# Fitting a nanobody to a helical plant protein: changes at the binding loops

An aspartate in a short loop, with a proline straight after it, gives this site its character: a negative charge beside a stiff, nonpolar bump. Helices on either side add leucines, lysines and glutamates. The target is a GST C-terminal domain-containing protein from the parasitic plant Cuscuta europaea, and the binder is a nanobody, which meets it mainly through three loops, CDR1 to CDR3. Every structure and every outcome here comes from computation; nothing has been measured.

Target sequence: MMQIYESLKAWLFKKKDEKAIKEELVESLKVLEGELGDGPYFGGRESIGFLDLVLVSYYTWLLAFEKDLKLNMESQCPKMLEWGKRCLQNKVISNNLADPLEIYEFVLKMRNMSSLA

Starting nanobody sequence: QVQLQQSGGGLVQAGGSLRLSCAASGRDLDLYSFGWFRQAPGKEREFVGGIIWRLEVTTYADSVRGRFTISRDDAKATVYLQMNSLKPEDTAVYYCATGSFLRNRYRESGYSIWGQGTQVTVSS

Predicted structure:
Amino acid sequence: MMQIYESLKAWLFKKKDEKAIKEELVESLKVLEGELGDGPYFGGRESIGFLDLVLVSYYTWLLAFEKDLKLNMESQCPKMLEWGKRCLQNKVISNNLADPLEIYEFVLKMRNMSSLA
Amino acid sequence: QVQLQQSGGGLVQAGGSLRLSCAASGRDLDLYSFGWFRQAPGKEREFVGGIIWRLEVTTYADSVRGRFTISRDDAKATVYLQMNSLKPEDTAVYYCATGSFLRNRYRESGYSIWGQGTQVTVSS
């Protein structure tokens, strides 16, 4: 769980090679696919739980930066992609997520400042 | 900046079908959601349905669920609203709109770029 956050943070501040960050993200996502198993939601749940709420926030960030991170979620983590689609059908979840476009613009600005530093 | 050009619409008898088109130009659409709204005479604009471009996740207002279908064509950068089993109460000006792919997808406030509108008239 927290590994995805650390990988994204390292990418934001340009603290690691981008290929290494991509590999970390893909590995983290594959671990999460294993933990999801055959369940529609984490923890063997038939409905969204706390872990799903936390992870869907990271999922939306990964989607927003998919091209910049050089991810291909269809080929690399298809179960997570389908899980995220299930979560985003939930109106309460969708309405409570941060604006990905505003996050995208903010992160690009921060990365540019990081380059100058 | 994304720009939207609407087409389709017109007059149709109750029970008929129409397909509206919303062609997008400009940027990579993966960061955007598209919504369809409608405004009948003397009424406020209301949400009809929407789609998250990257994921093809669709949502619909209860009044159109099962009758209307939203889809996309990636090659044409176009969102469609297929309207079947049309009723006189579906008569309205239909608008497509786009905005950030997750925020306020069910409300006008989630959309910053709007098409010009297309009249749909359903006669009894």

Numbers run sequentially along each chain, so they may differ from standard antibody numbering. In the modelled starting complex, the nanobody's CDR3 lies by the target's Asp99 and Pro100, its CDR1 reaches Lys67, and its CDR2 reaches Glu66 and Glu74. Each mutant below is compared with the working design, which at first is this starting nanobody.

## Leu31 to Met

What happens if Leu31 in CDR1 becomes Met? This change is expected to reduce affinity greatly, and the working design stays as it is. Leu31 rests against the target's Ala64, Leu101 and Tyr104, a largely nonpolar patch. For Met31 the model gives no pose worth trusting. Both side chains are nonpolar, so the known contacts don't explain so large a loss.

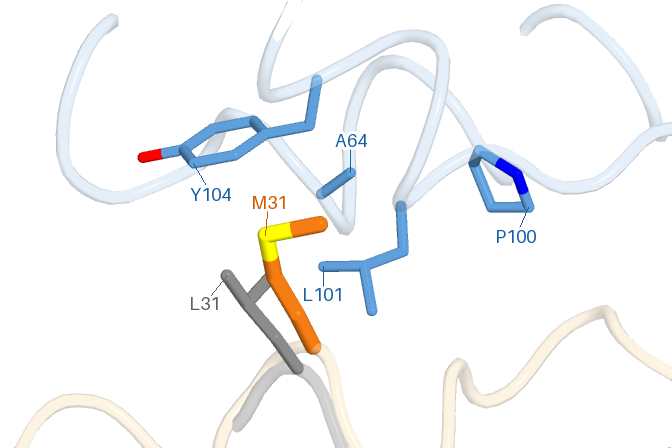
Leu31 to Met, with the old side chain in gray, the new one in orange and the target's Ala64, Pro100, Leu101 and Tyr104 in blue. Dashes in these pictures mark polar contacts in a single prediction; the description keeps to bonds found in a majority of the models.

## Thr59 to Ser and Leu102 to Phe

Can the nanobody take Ser at Thr59 in CDR2 together with Phe at Leu102 in CDR3? The pair is expected to reduce affinity, so neither change is kept. Thr59 has no steady partner on the target, whereas Leu102 sits against the target's Thr60, Leu88, Leu97 and Pro100. The mutant's pose is too uncertain to read. Phe is bulkier than Leu and may fit poorly there, though the pair doesn't separate the two effects.

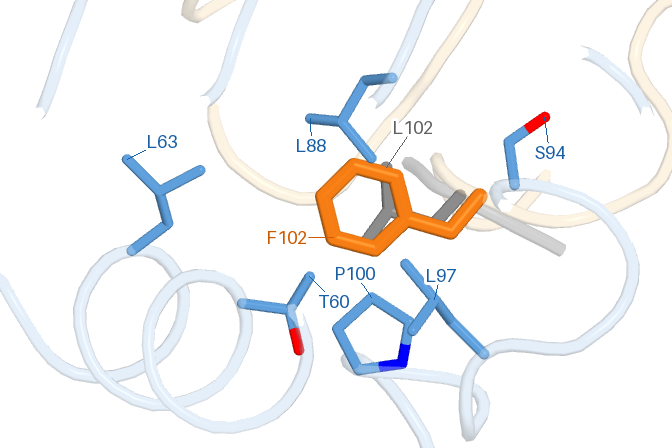
Leu102 to Phe, shown with the target's Thr60, Leu63, Leu88, Ser94, Leu97 and Pro100.

## Asp30 to Asn and Ile52 to Arg

How does the nanobody respond when Asp30 in CDR1 becomes Asn and Ile52 in CDR2 becomes Arg? Together they are expected to enhance affinity, and both enter the working design. Asp30 gives up a salt bridge with the target's Lys67, and Asn30 finds no steady partner. Arg52 only brushes Leu88 and Ser94. Elsewhere, Asp28 also loses its salt bridge with Lys67, but the backbones of Phe101 and Leu102 now hydrogen-bond to the target's Asp99, and Leu31 reaches Pro100. The benefit may come from this firmer hold on Asp99; which change brings it is unknown.

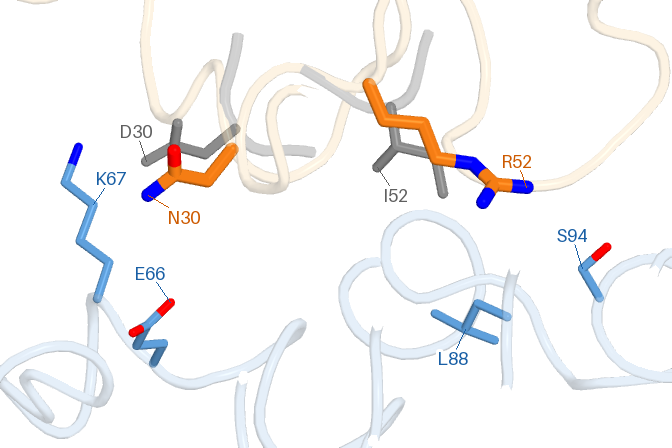
Asp30 to Asn and Ile52 to Arg, shown with the target's Glu66, Lys67, Leu88 and Ser94.

## Asn30 to Asp and Leu102 to Phe

What if Asn30 returns to Asp while Leu102 becomes Phe? This mutant is expected to reduce affinity greatly, so Asn30 and Leu102 stay. Asn30 has no steady contact to lose. Leu102 packs against the target's Leu88, Ser94, Asp99 and Pro100, and its backbone hydrogen-bonds to Asp99. No reliable pose shows what replaces this. The larger Phe may again be hard to house, but the restored Asp could share the blame.

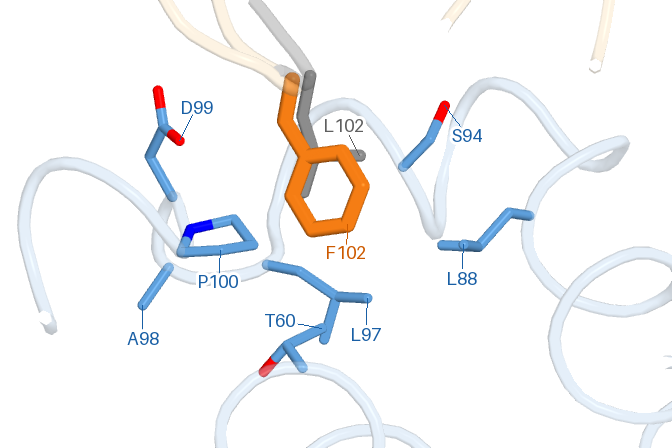
Leu102 to Phe, shown with the target's Thr60, Leu88, Ser94, Leu97, Ala98, Asp99 and Pro100.

## Phe101 to Asn and Arg103 to Leu

Could CDR3 carry Asn at Phe101 and Leu at Arg103? Affinity is expected to fall greatly, and the working design is unchanged. Phe101 leans on the target's Leu63 and Pro100, while its backbone bonds to Asp99. Arg103 uses its side chain to bond to the backbone of Leu97 and to form a salt bridge with Glu102. The mutant has no dependable pose. The likely problem is mismatch: a polar group meets nonpolar neighbors, and a nonpolar one replaces a charge.

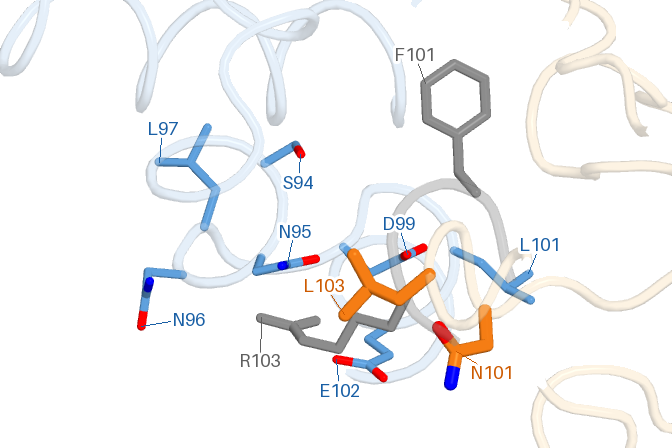
Phe101 to Asn and Arg103 to Leu, laid onto the earlier design's pose, with the target's Ser94, Asn95, Asn96, Leu97, Asp99, Leu101 and Glu102.

## Phe101 to Leu and Arg103 to Asn

And if the same two positions become Leu101 and Asn103? This pair is expected to enhance affinity, and both changes are carried forward. Leu101 keeps its backbone hydrogen bond to the target's Asp99 and its contact with Pro100, giving up only Leu63. Asn103 loses the side-chain links of Arg103, but its backbone now bonds to Asp99. Nearby, Ser100 also settles against Asp99 and the target's Leu101. A smaller side chain that is still nonpolar may suit Pro100 well, though the pair shares the credit.

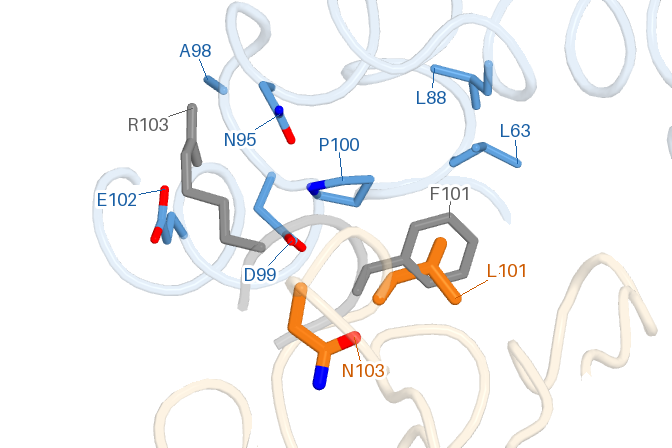
Phe101 to Leu and Arg103 to Asn, shown with the target's Leu63, Leu88, Asn95, Ala98, Asp99, Pro100 and Glu102.

## Arg54 to Val and Leu101 to Ser

Do Val at Arg54 in CDR2 and Ser at Leu101 in CDR3 serve the nanobody? They are expected to reduce affinity greatly, and both are dropped. Arg54 forms salt bridges with the target's Glu66 and Glu74 and lies against Leu81; Leu101 covers Pro100. No trustworthy pose emerges for the mutant. Uncharged Val cannot replace those salt bridges, which may explain part of the loss.

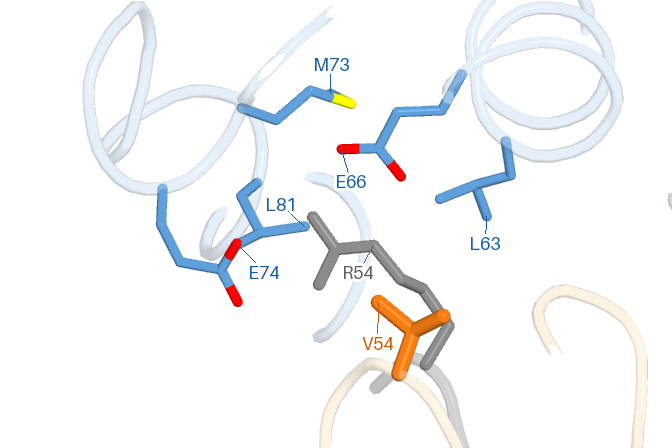
Arg54 to Val, laid onto the earlier design's pose, with the target's Leu63, Glu66, Met73, Glu74 and Leu81.

## Glu56 to Gly

Does it matter if Glu56 in CDR2 becomes Gly? The change is expected to leave affinity about the same, and the working design keeps Glu56. Neither residue has a steady contact with the target, which fits the flat result.

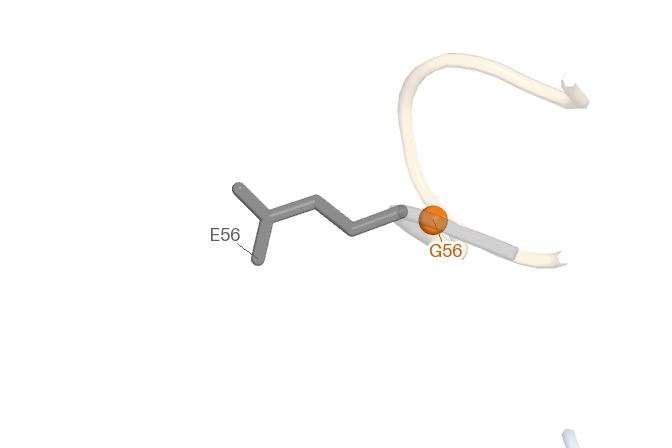
Glu56 to Gly, with no target residue close enough to be drawn.

## Leu31 to Ile and Tyr106 to Trp

What follows when Leu31 becomes Ile and Tyr106 in CDR3 becomes Trp? The pair is expected to reduce affinity, so the working design stands. Ile31 keeps all of Leu31's neighbors: the target's Ala64, Pro100, Leu101 and Tyr104. Tyr106 merely grazes Lys91, and Trp106 has no steady partner. The binder's Asn104 even gains hydrogen bonds to Ser94 and Asn95. These contacts don't account for the loss.

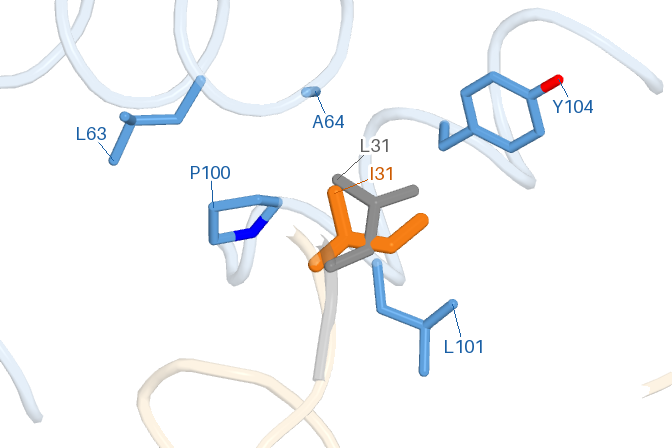
Leu31 to Ile, shown with the target's Leu63, Ala64, Pro100, Leu101 and Tyr104.

## Tyr32 to Arg and Ser100 to Asp

How does the site receive Arg at Tyr32 in CDR1 and Asp at Ser100 in CDR3? Affinity is expected to drop greatly, and neither change is adopted. Tyr32 packs against the target's Leu101. Ser100 touches that same leucine and Asp99, and hydrogen-bonds to Asp99. The new pose is too unsure to interpret. Asp100 would bring a negative charge towards the target's own Asp99, a likely source of repulsion, but Arg32 may contribute too.

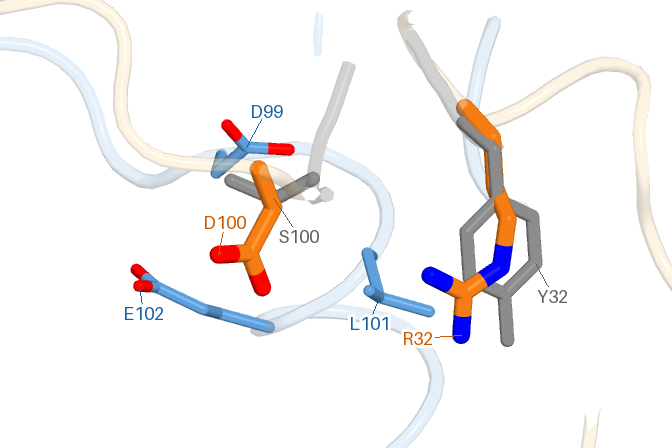
Tyr32 to Arg and Ser100 to Asp, laid onto the earlier design's pose, with the target's Asp99, Leu101 and Glu102.

## Leu101 to Arg

What does a positive charge do at the binder's Leu101? Arg here is expected to reduce affinity greatly, so Leu101 remains. The nanobody shifts on the target. Leu101's backbone bond to Asp99 and its packing on Pro100 disappear, while Arg101 just skims Glu102. Ser33 gains a hydrogen bond to Asp99 and Arg52 one to the backbone of Ser94, but Ser100 loses its packing and Leu55 its backbone bond to Lys85. Charged Arg is probably a poor match for nonpolar Pro100.

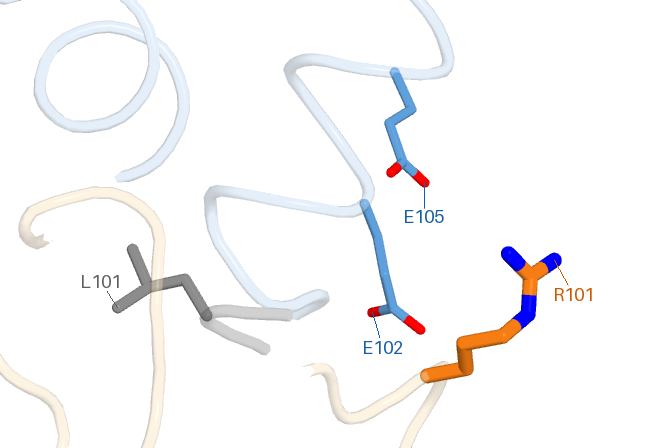
Leu101 to Arg, with the old binder laid onto the new pose and the target's Glu102 and Glu105.

## Leu101 to Asn and Leu102 to Lys

Can two neighboring leucines in CDR3 become Asn101 and Lys102? The pair is expected to reduce affinity, and the working design holds. The binding pose moves again. Asn101 barely meets the target's Asp99 and Glu102, and Lys102 is left with a backbone hydrogen bond to Glu102. Contacts with Leu88 and Pro100 vanish, as does Leu55's hold on Lys85. Polar side chains seem ill suited to this nonpolar stretch, though the two changes can't be told apart.

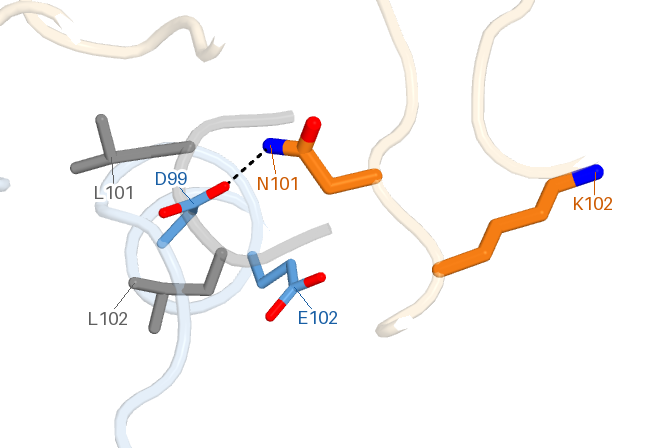
Leu101 to Asn and Leu102 to Lys, with the old binder laid onto the new pose and the target's Asp99 and Glu102.

## Leu101 to Val

Is Val, also nonpolar, a fair stand-in for Leu101? It is expected to reduce affinity greatly, and Leu101 stays. The working design has Leu101 against the target's Pro100, with its backbone bonded to Asp99; the mutant yields no firm pose. Polarity can't be the cause here. Val's smaller size may be, but the contacts don't settle it.

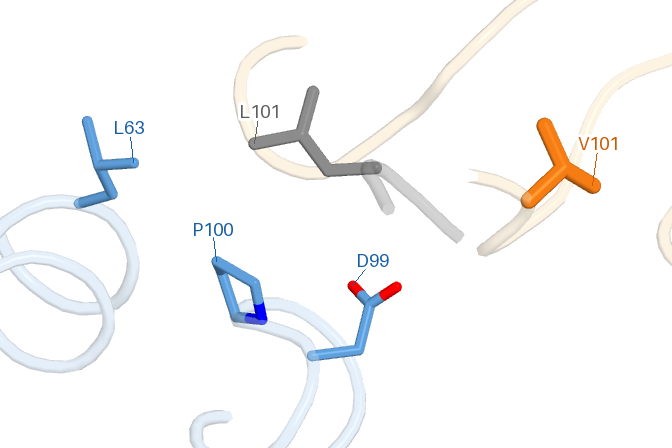
Leu101 to Val, laid onto the earlier design's pose, with the target's Leu63, Asp99 and Pro100.

## Arg54 to Asn and Leu101 to Asn

What if Asn replaces both Arg54 and Leu101? This mutant is expected to reduce affinity greatly, leaving the working design in place. At stake are Arg54's salt bridges with the target's Glu66 and Glu74, and Leu101's contact with Pro100. Again the model can't place the mutant with confidence. Asn carries no charge to answer the two glutamates, a plausible part of the loss alongside the change at Leu101.

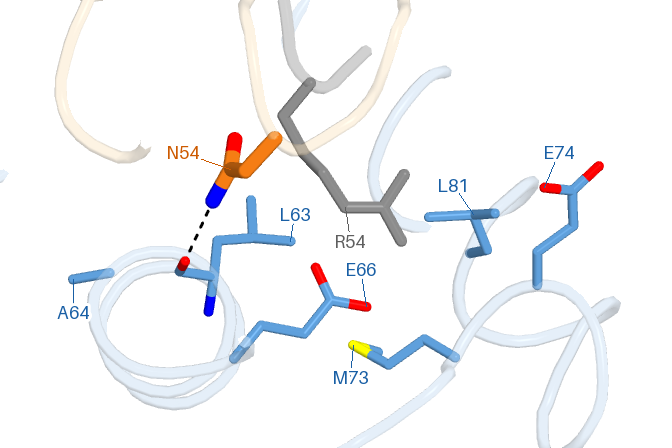
Arg54 to Asn, shown with the target's Leu63, Ala64, Glu66, Met73, Glu74 and Leu81.

## Leu31 to Tyr and Leu55 to Phe

Would aromatic rings do well at Leu31 in CDR1 and Leu55 in CDR2? The pair is expected to reduce affinity greatly, and both leucines are retained. Tyr31 hydrogen-bonds to the backbone of the target's Leu63 and packs on Lys67 and Pro100, but leaves Ala64, Leu101 and Tyr104. Phe55 keeps Lys85 and swaps Leu63 for Leu88. Asp28 and Ser100 also lose packing. The larger rings may disturb a close nonpolar fit.

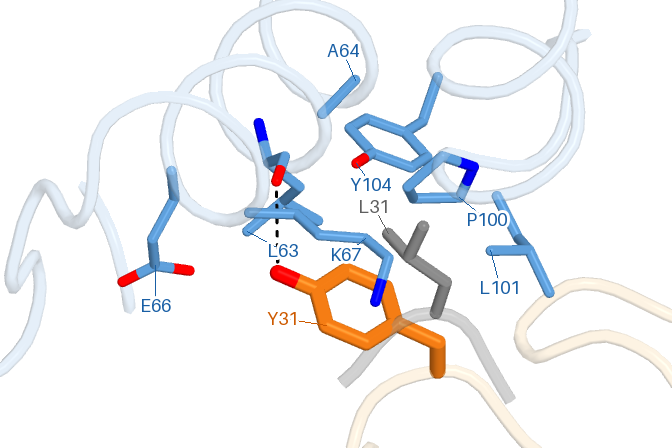
Leu31 to Tyr, shown with the target's Leu63, Ala64, Glu66, Lys67, Pro100, Leu101 and Tyr104.

## Leu55 to Glu and Leu102 to Phe

How do Glu at Leu55 and Phe at Leu102 fare together? They are expected to reduce affinity greatly, so the working design keeps both leucines. Leu55 touches the target's Leu63 and Lys85, and Leu102 touches Leu88, Asp99 and Pro100. The mutant's pose is not reliable. Glu55 could in principle attract Lys85, but its charge is a poor match for Leu63. The result doesn't say which change costs more.

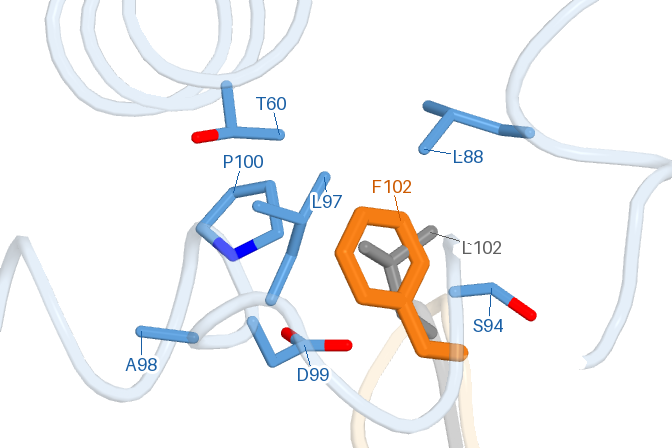
Leu102 to Phe, shown with the target's Thr60, Leu88, Ser94, Leu97, Ala98, Asp99 and Pro100.

## Val57 to Ala

What does trimming Val57 in CDR2 to Ala do? This single change is expected to enhance affinity, and Ala57 joins the working design. Val57 has no steady contact, and Ala57 only grazes the target's Lys85. The gains lie elsewhere: Asp28 regains its salt bridge with Lys67, and Arg52's side chain hydrogen-bonds to the backbone of Leu88. Perhaps the smaller Ala lets its surroundings settle better.

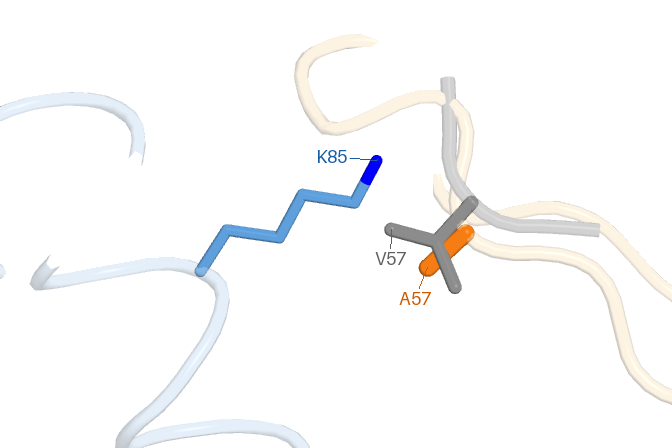
Val57 to Ala, shown with the target's Lys85.

## The overall best design

The best design is the nanobody with Asn30, Arg52, Ala57, Leu101 and Asn103. It is expected to have much higher affinity than the starting one, and its modelled interface is moderately confident.

Final nanobody sequence: QVQLQQSGGGLVQAGGSLRLSCAASGRDLNLYSFGWFRQAPGKEREFVGGIRWRLEATTYADSVRGRFTISRDDAKATVYLQMNSLKPEDTAVYYCATGSLLNNRYRESGYSIWGQGTQVTVSS

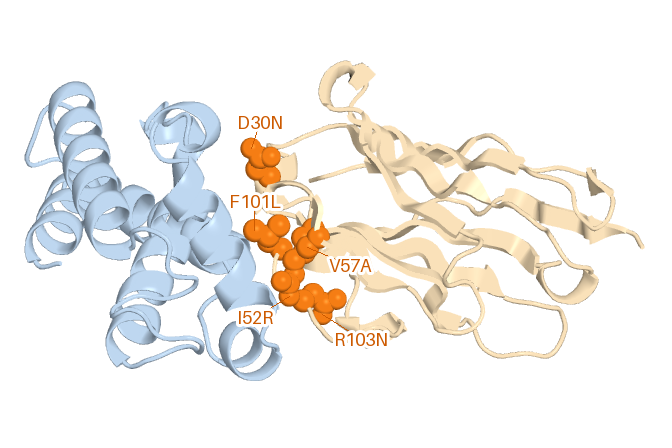
The whole final complex, with the target in pale blue, the binder in pale orange and the side chains that differ from the start as orange spheres.

## What this target wants from a binder

The predictions favor a nonpolar CDR3 tip against the target's Asp99 and Pro100. Leu is the best choice seen at binder position 101: Arg and Val each fail alone, and Ser and Asn fail in pairs. Leu also looks best at 102, where Phe and Lys lose, though always alongside another change. Small, uncharged Ser100 suits Asp99; a negative charge there is best avoided, although Asp was tried only with Arg32.

In CDR1, Leu31 suits the patch formed by Ala64, Pro100, Leu101 and Tyr104. Met fails there alone; Ile and Tyr fail in company. Asp28 offers a fitting charge for Lys67, but is never varied.

In CDR2, a positive Arg54 makes sense opposite Glu66 and Glu74, yet its replacements always come with a change at Leu101, so its own weight is unproven. Leu55 is likewise tested only in pairs. Small Ala57 is favored on its own evidence, while position 56 seems tolerant. Asn30 and Arg52 arrive together, as do Leu101 and Asn103, so each pair shares its credit.

The broad advice is to match charge with opposite charge at the rim, keep Leu at the nonpolar center, and avoid extra bulk, polarity or charge there. Even a mild swap between nonpolar side chains can be costly in these predictions.